# Substitutions in a minibinder against an actinomycete ester cyclase

The starting design is a 79-residue minibinder that meets its target, an ester cyclase from Actinomycetes, mainly through two helices.

Target: MRGHDLATVMTCYNGLWRPGGTARAADVIHPDFVRHGSSGELRGVDAFVRYVEHYRAAFPDLAFAVADWLAARDRLTVRYSFTGTHRRPFMGLPASGRPVTADGVAIYRVAEGRLVEIWDYLDLYGLERRLAAPPHSINPALAAQ

Starting binder: GFDKKKAKKTLRENKREAEELEKNDKPPLAALKNELQLVKMQLKLLKEDDDADEEIIKEVEKLKEKLEKMIEKKEADDD

Computed backbone of the complex, before any changes:
């Protein structure tokens, strides 16, 4: 495994998270793909497309940003941030309309030039609490309603 | 061997995104920084590969410098 193949896969993976990006998912995600996360596993390209689209539906301005990374053999470890504005129901919570940030760490494994396995530990507890949190302060215009 | 096609594809994708950010009247700083990190990742990993094409490395370096200038401008404008 050449190291720059990891960079290629990471660039393509990042592109899946942009509007319309999942149309090319099969070019990036291996047929045997598995994602391990705090809420369990998902398998295969179609399940991963639905996963990405679920996030993008709730956060249309979603941004995924690499903060730091380490590469070794067929693996890339990334510390990342996820930001967005909560526009539609997500995790059983009605849309809050508020900007949120959540952090995570993921390990990406590459095989045959495609992403074949992810261990992804997005801070879901922090995200859920921010989505459910009461307003920081009451907007005077809203209070007058 | 070194996969020149994949390296060129990655470079093209990052160039396209950098161009979209450059056209944006108010590009988000986070988007600029993320794109720079992807380009830095490609650059570092290419430089660690003894078989990597030197012209591709030069082009990735130019893209890195372009993004760095865009970030400097954004940070100055936001002050």

All structures and effects described here come from computation, and none has been measured by experiment.

The binder's second helix lays L38, M41 and L45 against a patch formed by a target helix and the neighbouring strands, while binder N34 hydrogen-bonds to a strand's backbone. Binder E17 and E35 pair with target R18 on one flank, and binder D49 and D51 pair with target R2 on the other. Each mutant is built on, and compared with, the best design so far, called the template.

## 1. D51W

Q: Binder D51, in a loop, forms a salt bridge with target R2. What does tryptophan do here?

A: The mutant is predicted to bind worse, so the template stays. W51 finds no lasting contact, and binder G1, F2 and L45 lose contacts with target R2 and H4. Removing the charge pair may loosen this end of the interface.

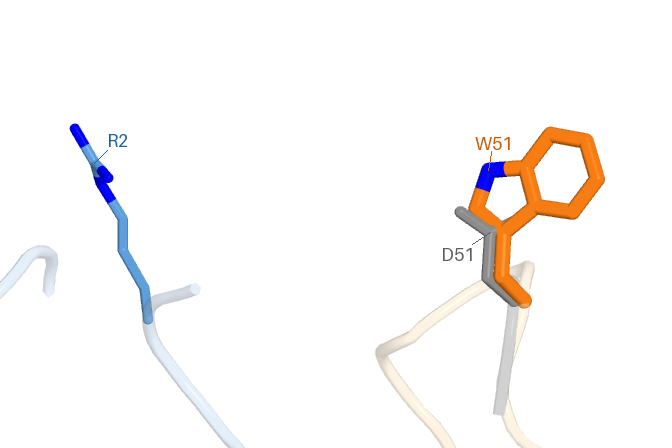
D51W beside target R2, with the old side chain in gray, the new one in orange and target residues in blue, as in all close-ups. Throughout, dashed lines are the polar contacts of just the one model drawn; the text goes by what most predictions agree on, which may be fewer bonds.

## 2. A30L

Q: Binder A30, in the second helix, has no regular contact with the target. How does leucine compare?

A: It comes out ahead in the prediction, and this mutant becomes the template. L30 rests against target A65 and T83, and binder Q37 gains a hydrogen bond to target W69. Either the longer reach toward the strands or that new bond could account for the gain.

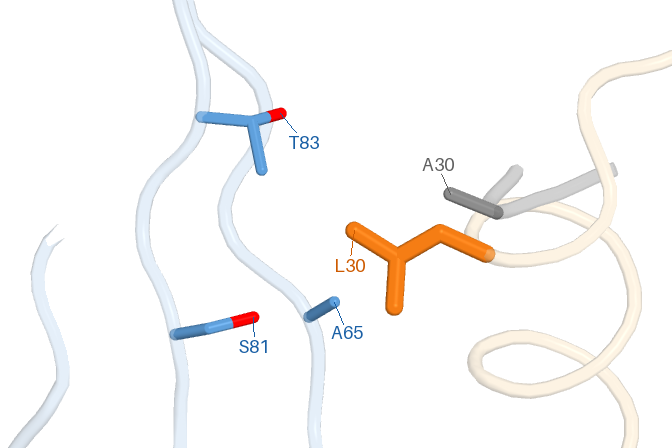
A30L with target A65, S81 and T83.

## 3. L38N

Q: Binder L38 lies against target M10 and N14. What follows from substituting asparagine?

A: The mutant is far less likely to bind, by the model, and is dropped. No reliable binding arrangement emerges. Asparagine is near leucine in size but polar, so it probably pays to shed its water without making up for the lost hydrophobic packing.

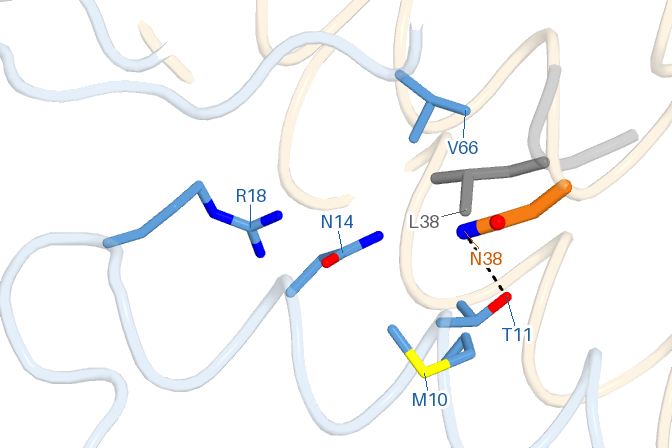
L38N among target M10, T11, N14, R18 and V66.

## 4. F2D

Q: Binder F2, in the N-terminal loop, leans on target H4. What happens with aspartate?

A: The substitution is expected to hurt and is not kept. D2 holds no contact. Binder D3 takes over at target H4 and binder K6 pairs with target D5, but binder L45, D49 and D51 lose some packing. The aromatic ring may help seat this end of the binder.

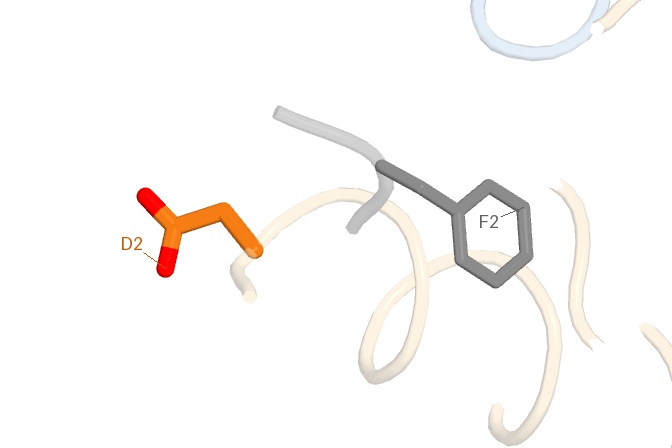
F2D, with the old and new binders superimposed and no target residue near enough to draw.

## 5. T10L, L38T and D51W

Q: Binder T10 hydrogen-bonds to target T8 and touches T11, binder L38 covers target M10 and N14, and binder D51 pairs with target R2. What do these three substitutions do together?

A: They make a much poorer predicted binder, leaving the template unchanged. The model cannot place the mutant with confidence. Another polar residue at position 38 is a plausible cause, but D51W is unfavorable alone and leucine cannot supply T10's side-chain hydrogen bond, so the blame cannot be divided.

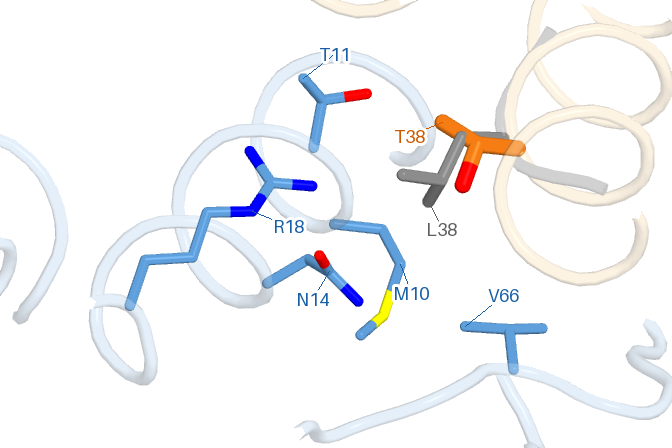
L38T, overlaid on the template's pose, with target M10, T11, N14, R18 and V66.

## 6. L38G

Q: What if binder L38, which contacts target M10 and N14, becomes glycine?

A: This mutant falls far behind in the prediction and is discarded. Again there is no trustworthy pose. Glycine removes the packing side chain and also tends to destabilize helices, and either effect could matter.

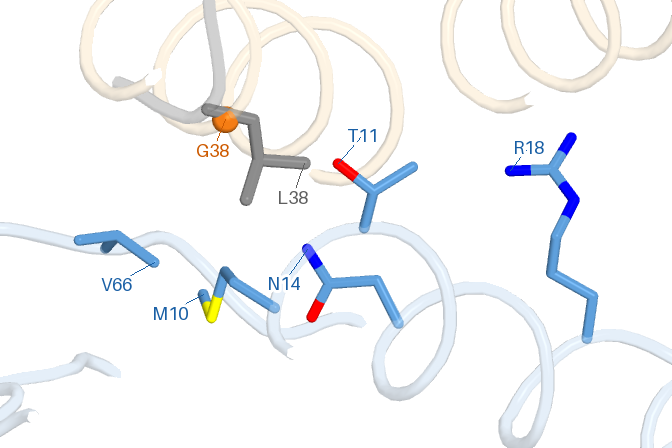
L38G with target M10, T11, N14, R18 and V66.

## 7. E17K, L38F and L45I

Q: Binder E17 pairs with target R18, binder L38 sits on target M10 and N14, and binder L45 touches target G3, H4, A7 and A71. How does this combination fare?

A: It is predicted to bind worse, and the template stands. The binder docks differently: K17 pairs with target D103, F38 lies across target D68 to L70 and T77 to R79, and I45 touches target L70. A positive charge facing target R18 or a bulky ring at position 38 might disfavor the original pose, but neither is tested alone.

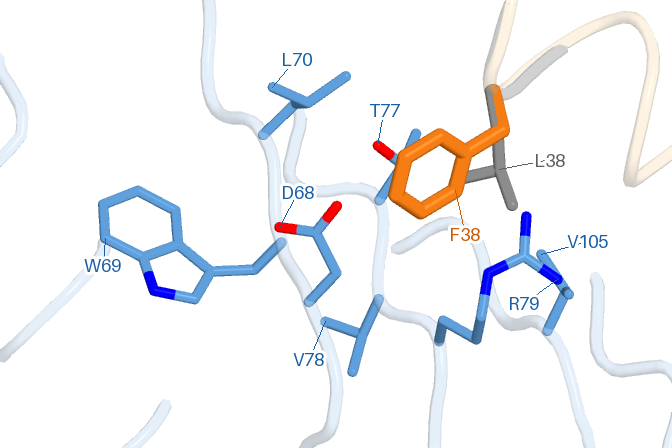
L38F, with the old binder overlaid on the mutant's pose, beside target D68, W69, L70, T77, V78, R79 and V105.

## 8. E13D, E17I and K40I

Q: Binder E13 grazes target T11 and C12, binder E17 packs and pairs with target R18, and binder K40 brushes target W69. What is the joint effect?

A: Predicted binding is about the same, so the template is retained. D13 has no persistent contact, I40 still only brushes target W69, and binder Q37 loses a hydrogen bond to the backbone of target A67. I17 still packs against target R18, suggesting that the salt bridge from this position is dispensable.

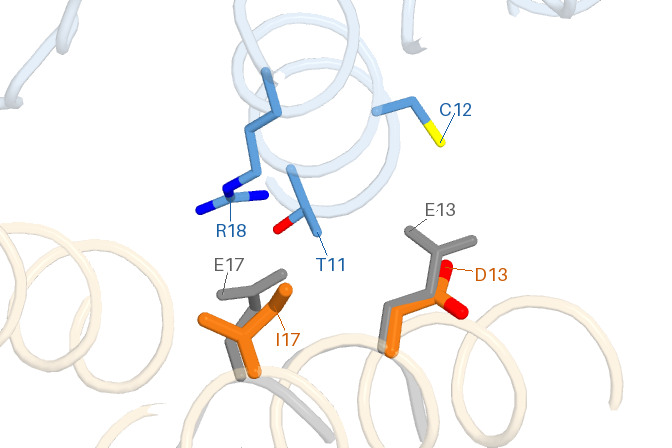
E17I and E13D with target T11, C12 and R18.

## 9. F2A

Q: Binder F2 rests on target H4. How does the small, uncharged alanine do in its place?

A: The mutant is less likely to bind, by the model, and is set aside. A2 makes no stable contact, and binder L45 and D49 lose packing, although binder K6 gains contacts with target D5 and T8. Since alanine and aspartate both fall short, the missing ring is a likelier explanation than charge.

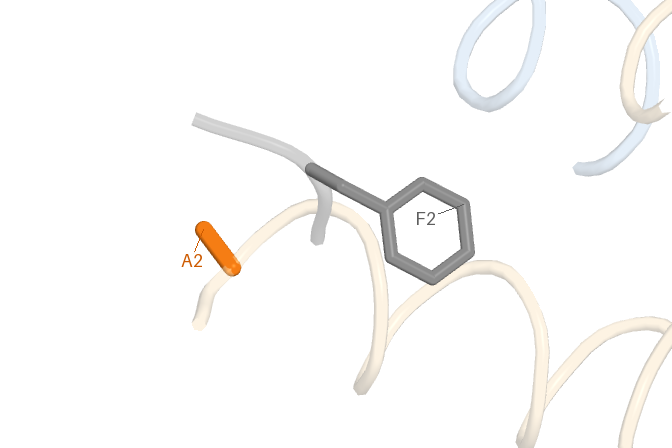
F2A, with the two binders superimposed and no target residue within drawing distance.

## 10. M41V

Q: Binder M41 sits among target A7, M10, W69 and L76. What does valine change?

A: The result is a far poorer predicted binder, which is not kept. No dependable pose is found. Methionine's long, flexible chain can reach between the target's helix and strands, whereas short, branched valine probably leaves that space empty and suits a helix less well.

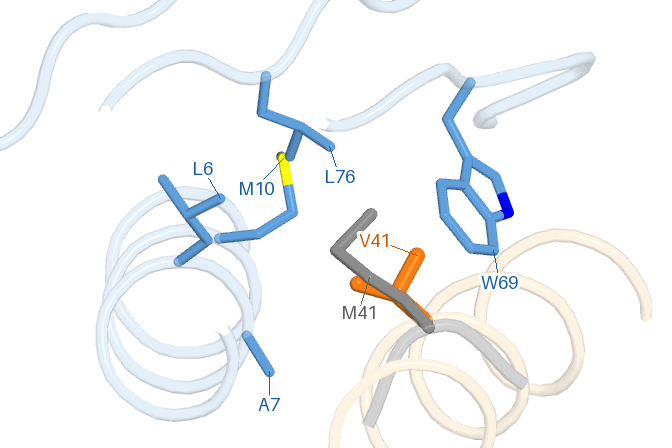
M41V among target L6, A7, M10, W69 and L76.

## 11. V39T

Q: Binder V39, in the second helix, makes no sustained contact with the target. What is the effect of threonine?

A: The substitution is expected to help, and the mutant becomes the template. T39 makes no sustained contact either. Elsewhere, binder N14 gains a hydrogen bond to target T11, while binder K9 comes near the like charge of target R24. These contacts do not clearly explain the gain.

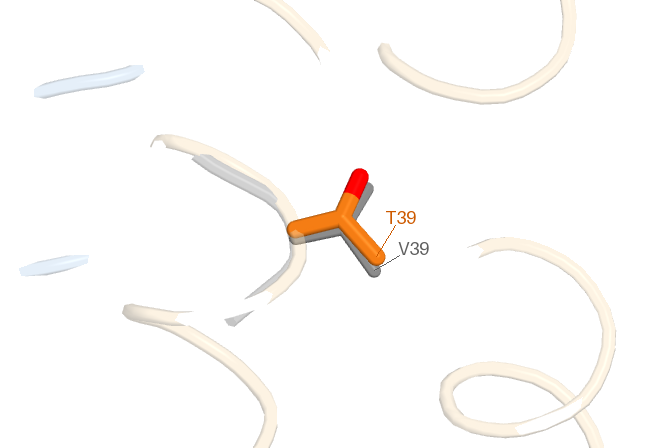
V39T, with no target residue close enough to show.

## 12. E17Q, Q42F and L45G

Q: Binder E17 forms a salt bridge with target R18, binder Q42 skims target A7, and binder L45 contacts target G3, H4, W69 and A71. What comes of making all three substitutions?

A: The mutant is predicted to bind better and takes over as the template. Q17 packs against target R18 and hydrogen-bonds to it, F42 lies on target H4 and A7, and G45 only grazes target G3 and H4. Binder T10 and N14 lose contacts with target T11, and binder K9 no longer crowds target R24. The new ring may replace packing that L45 gave up, but no single substitution can be credited.

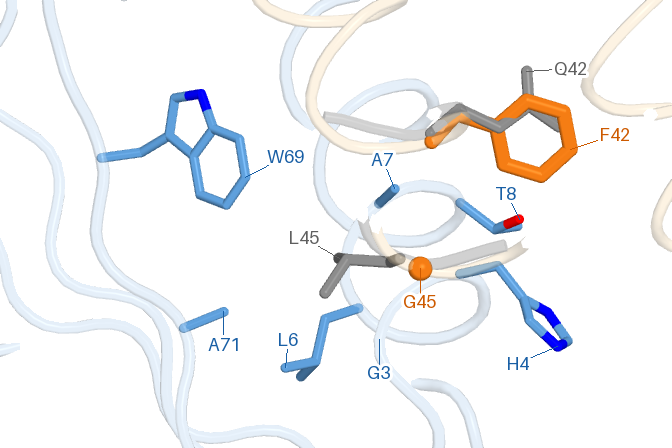
L45G and Q42F with target G3, H4, L6, A7, T8, W69 and A71.

## 13. D51E

Q: In this template, binder D51 makes only slight contact with target R2. What does glutamate do?

A: It leaves predicted binding essentially unchanged and is not adopted. E51 forms a salt bridge with target R2, and binder N14 regains its hydrogen bond to target T11. A second charge pair may add little while binder D49 already engages that arginine.

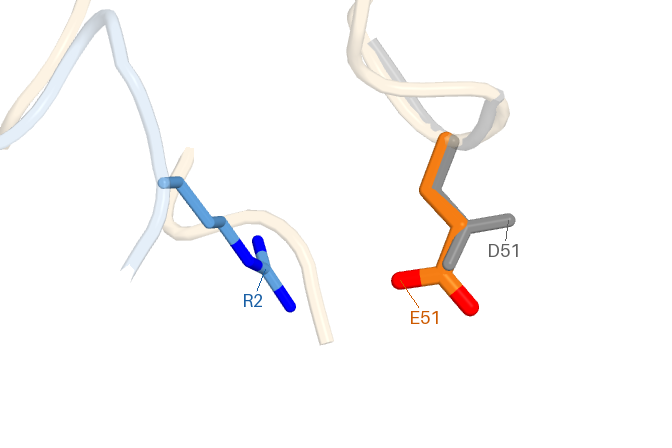
D51E beside target R2.

## 14. P28T

Q: Binder P28, in the loop before the second helix, has no consistent target contact. How does threonine fare?

A: The mutant comes out level in the prediction, so the template remains. T28 also stays clear of the target. Binder Q37 gains a hydrogen bond to the backbone of target A67 and binder D51 pairs with target R2, without evident benefit. The loop appears not to need proline here.

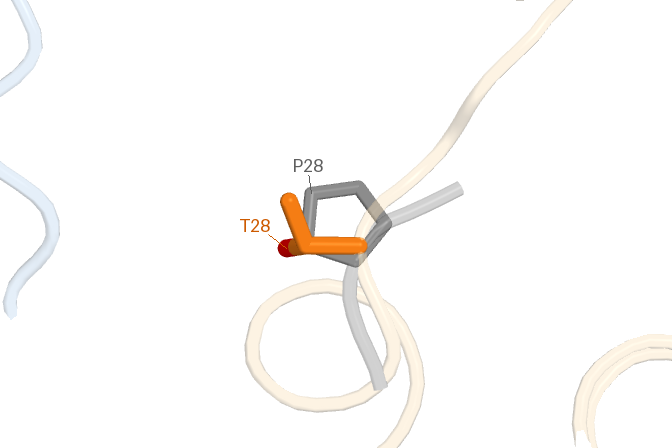
P28T, with no target residue near enough to appear.

## 15. D49V

Q: Binder D49, in a loop, packs against target R2 and H4, with a salt bridge to the first and a hydrogen bond to the second. What happens with valine?

A: The mutant is predicted to bind far worse and is rejected. V49 still touches both residues but can form neither polar interaction. The carboxylate, more than the packing, seems to be what counts.

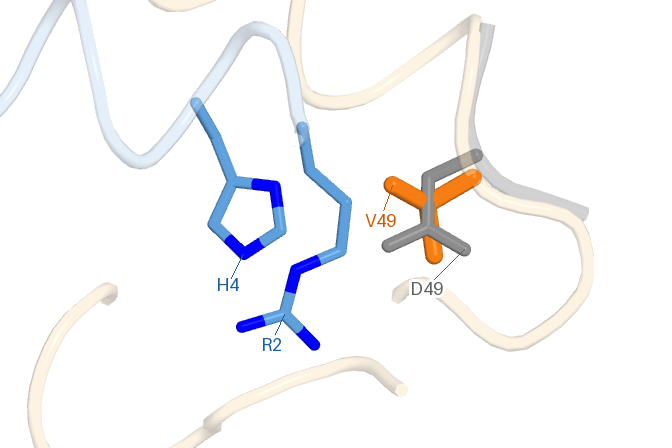
D49V with target R2 and H4.

## 16. L30T

Q: Binder L30 lies on target A65, S81 and T83. How does threonine compare?

A: The mutant is about as likely to bind, by the model, and the template is kept. T30 only just reaches target A65, while binder L38 gains packing against target T11. Leucine's broad contact is therefore apparently not essential in this template.

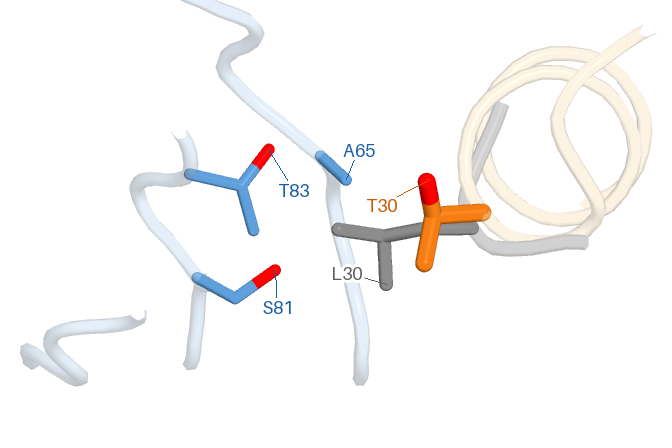
L30T with target A65, S81 and T83.

## What this target wants from a binder

The best design overall is mutant 12, which carries E17Q, A30L, V39T, Q42F and L45G. It is predicted to bind far better than the starting design, and its interface is modelled with confidence.

Final binder: GFDKKKAKKTLRENKRQAEELEKNDKPPLLALKNELQLTKMFLKGLKEDDDADEEIIKEVEKLKEKLEKMIEKKEADDD

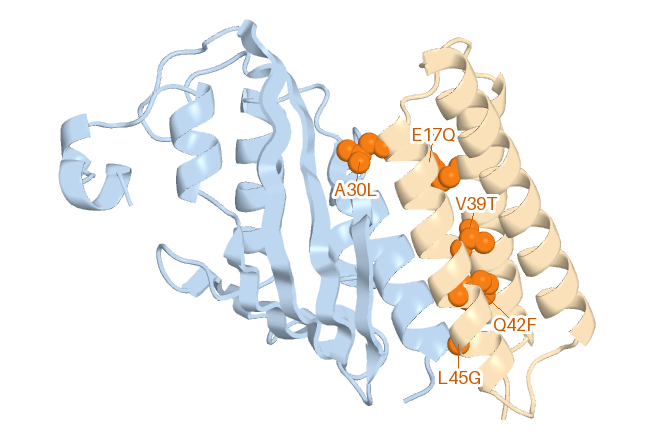
The final complex, with the target in pale blue, the binder in pale orange and the side chains that differ from the start as orange spheres.

The predictions favor a hydrophobic centre on the binder's second helix, with leucine at 38 against target M10 and N14 and a long methionine at 41 among target A7, M10, W69 and L76. Near the target's N-terminus, they favor an aromatic ring at binder position 2 against target H4 and a carboxylate at binder position 49 for target R2 and H4. Binder N34 and Q37 hydrogen-bond to the strands and binder E35 pairs with target R18, though none of these is varied.

Phenylalanine at binder position 42 is favored as part of a set with Q17 and G45, and threonine at 39 is favored for unclear reasons. There is more latitude at binder positions 30 (leucine or threonine), 28 (proline or threonine) and 51 (either acidic residue), and position 17 need not be charged.

The predictions argue most strongly against polar residues or glycine at binder position 38 and valine at 41 or 49. They also disfavor removing the ring at 2 or placing tryptophan at 51.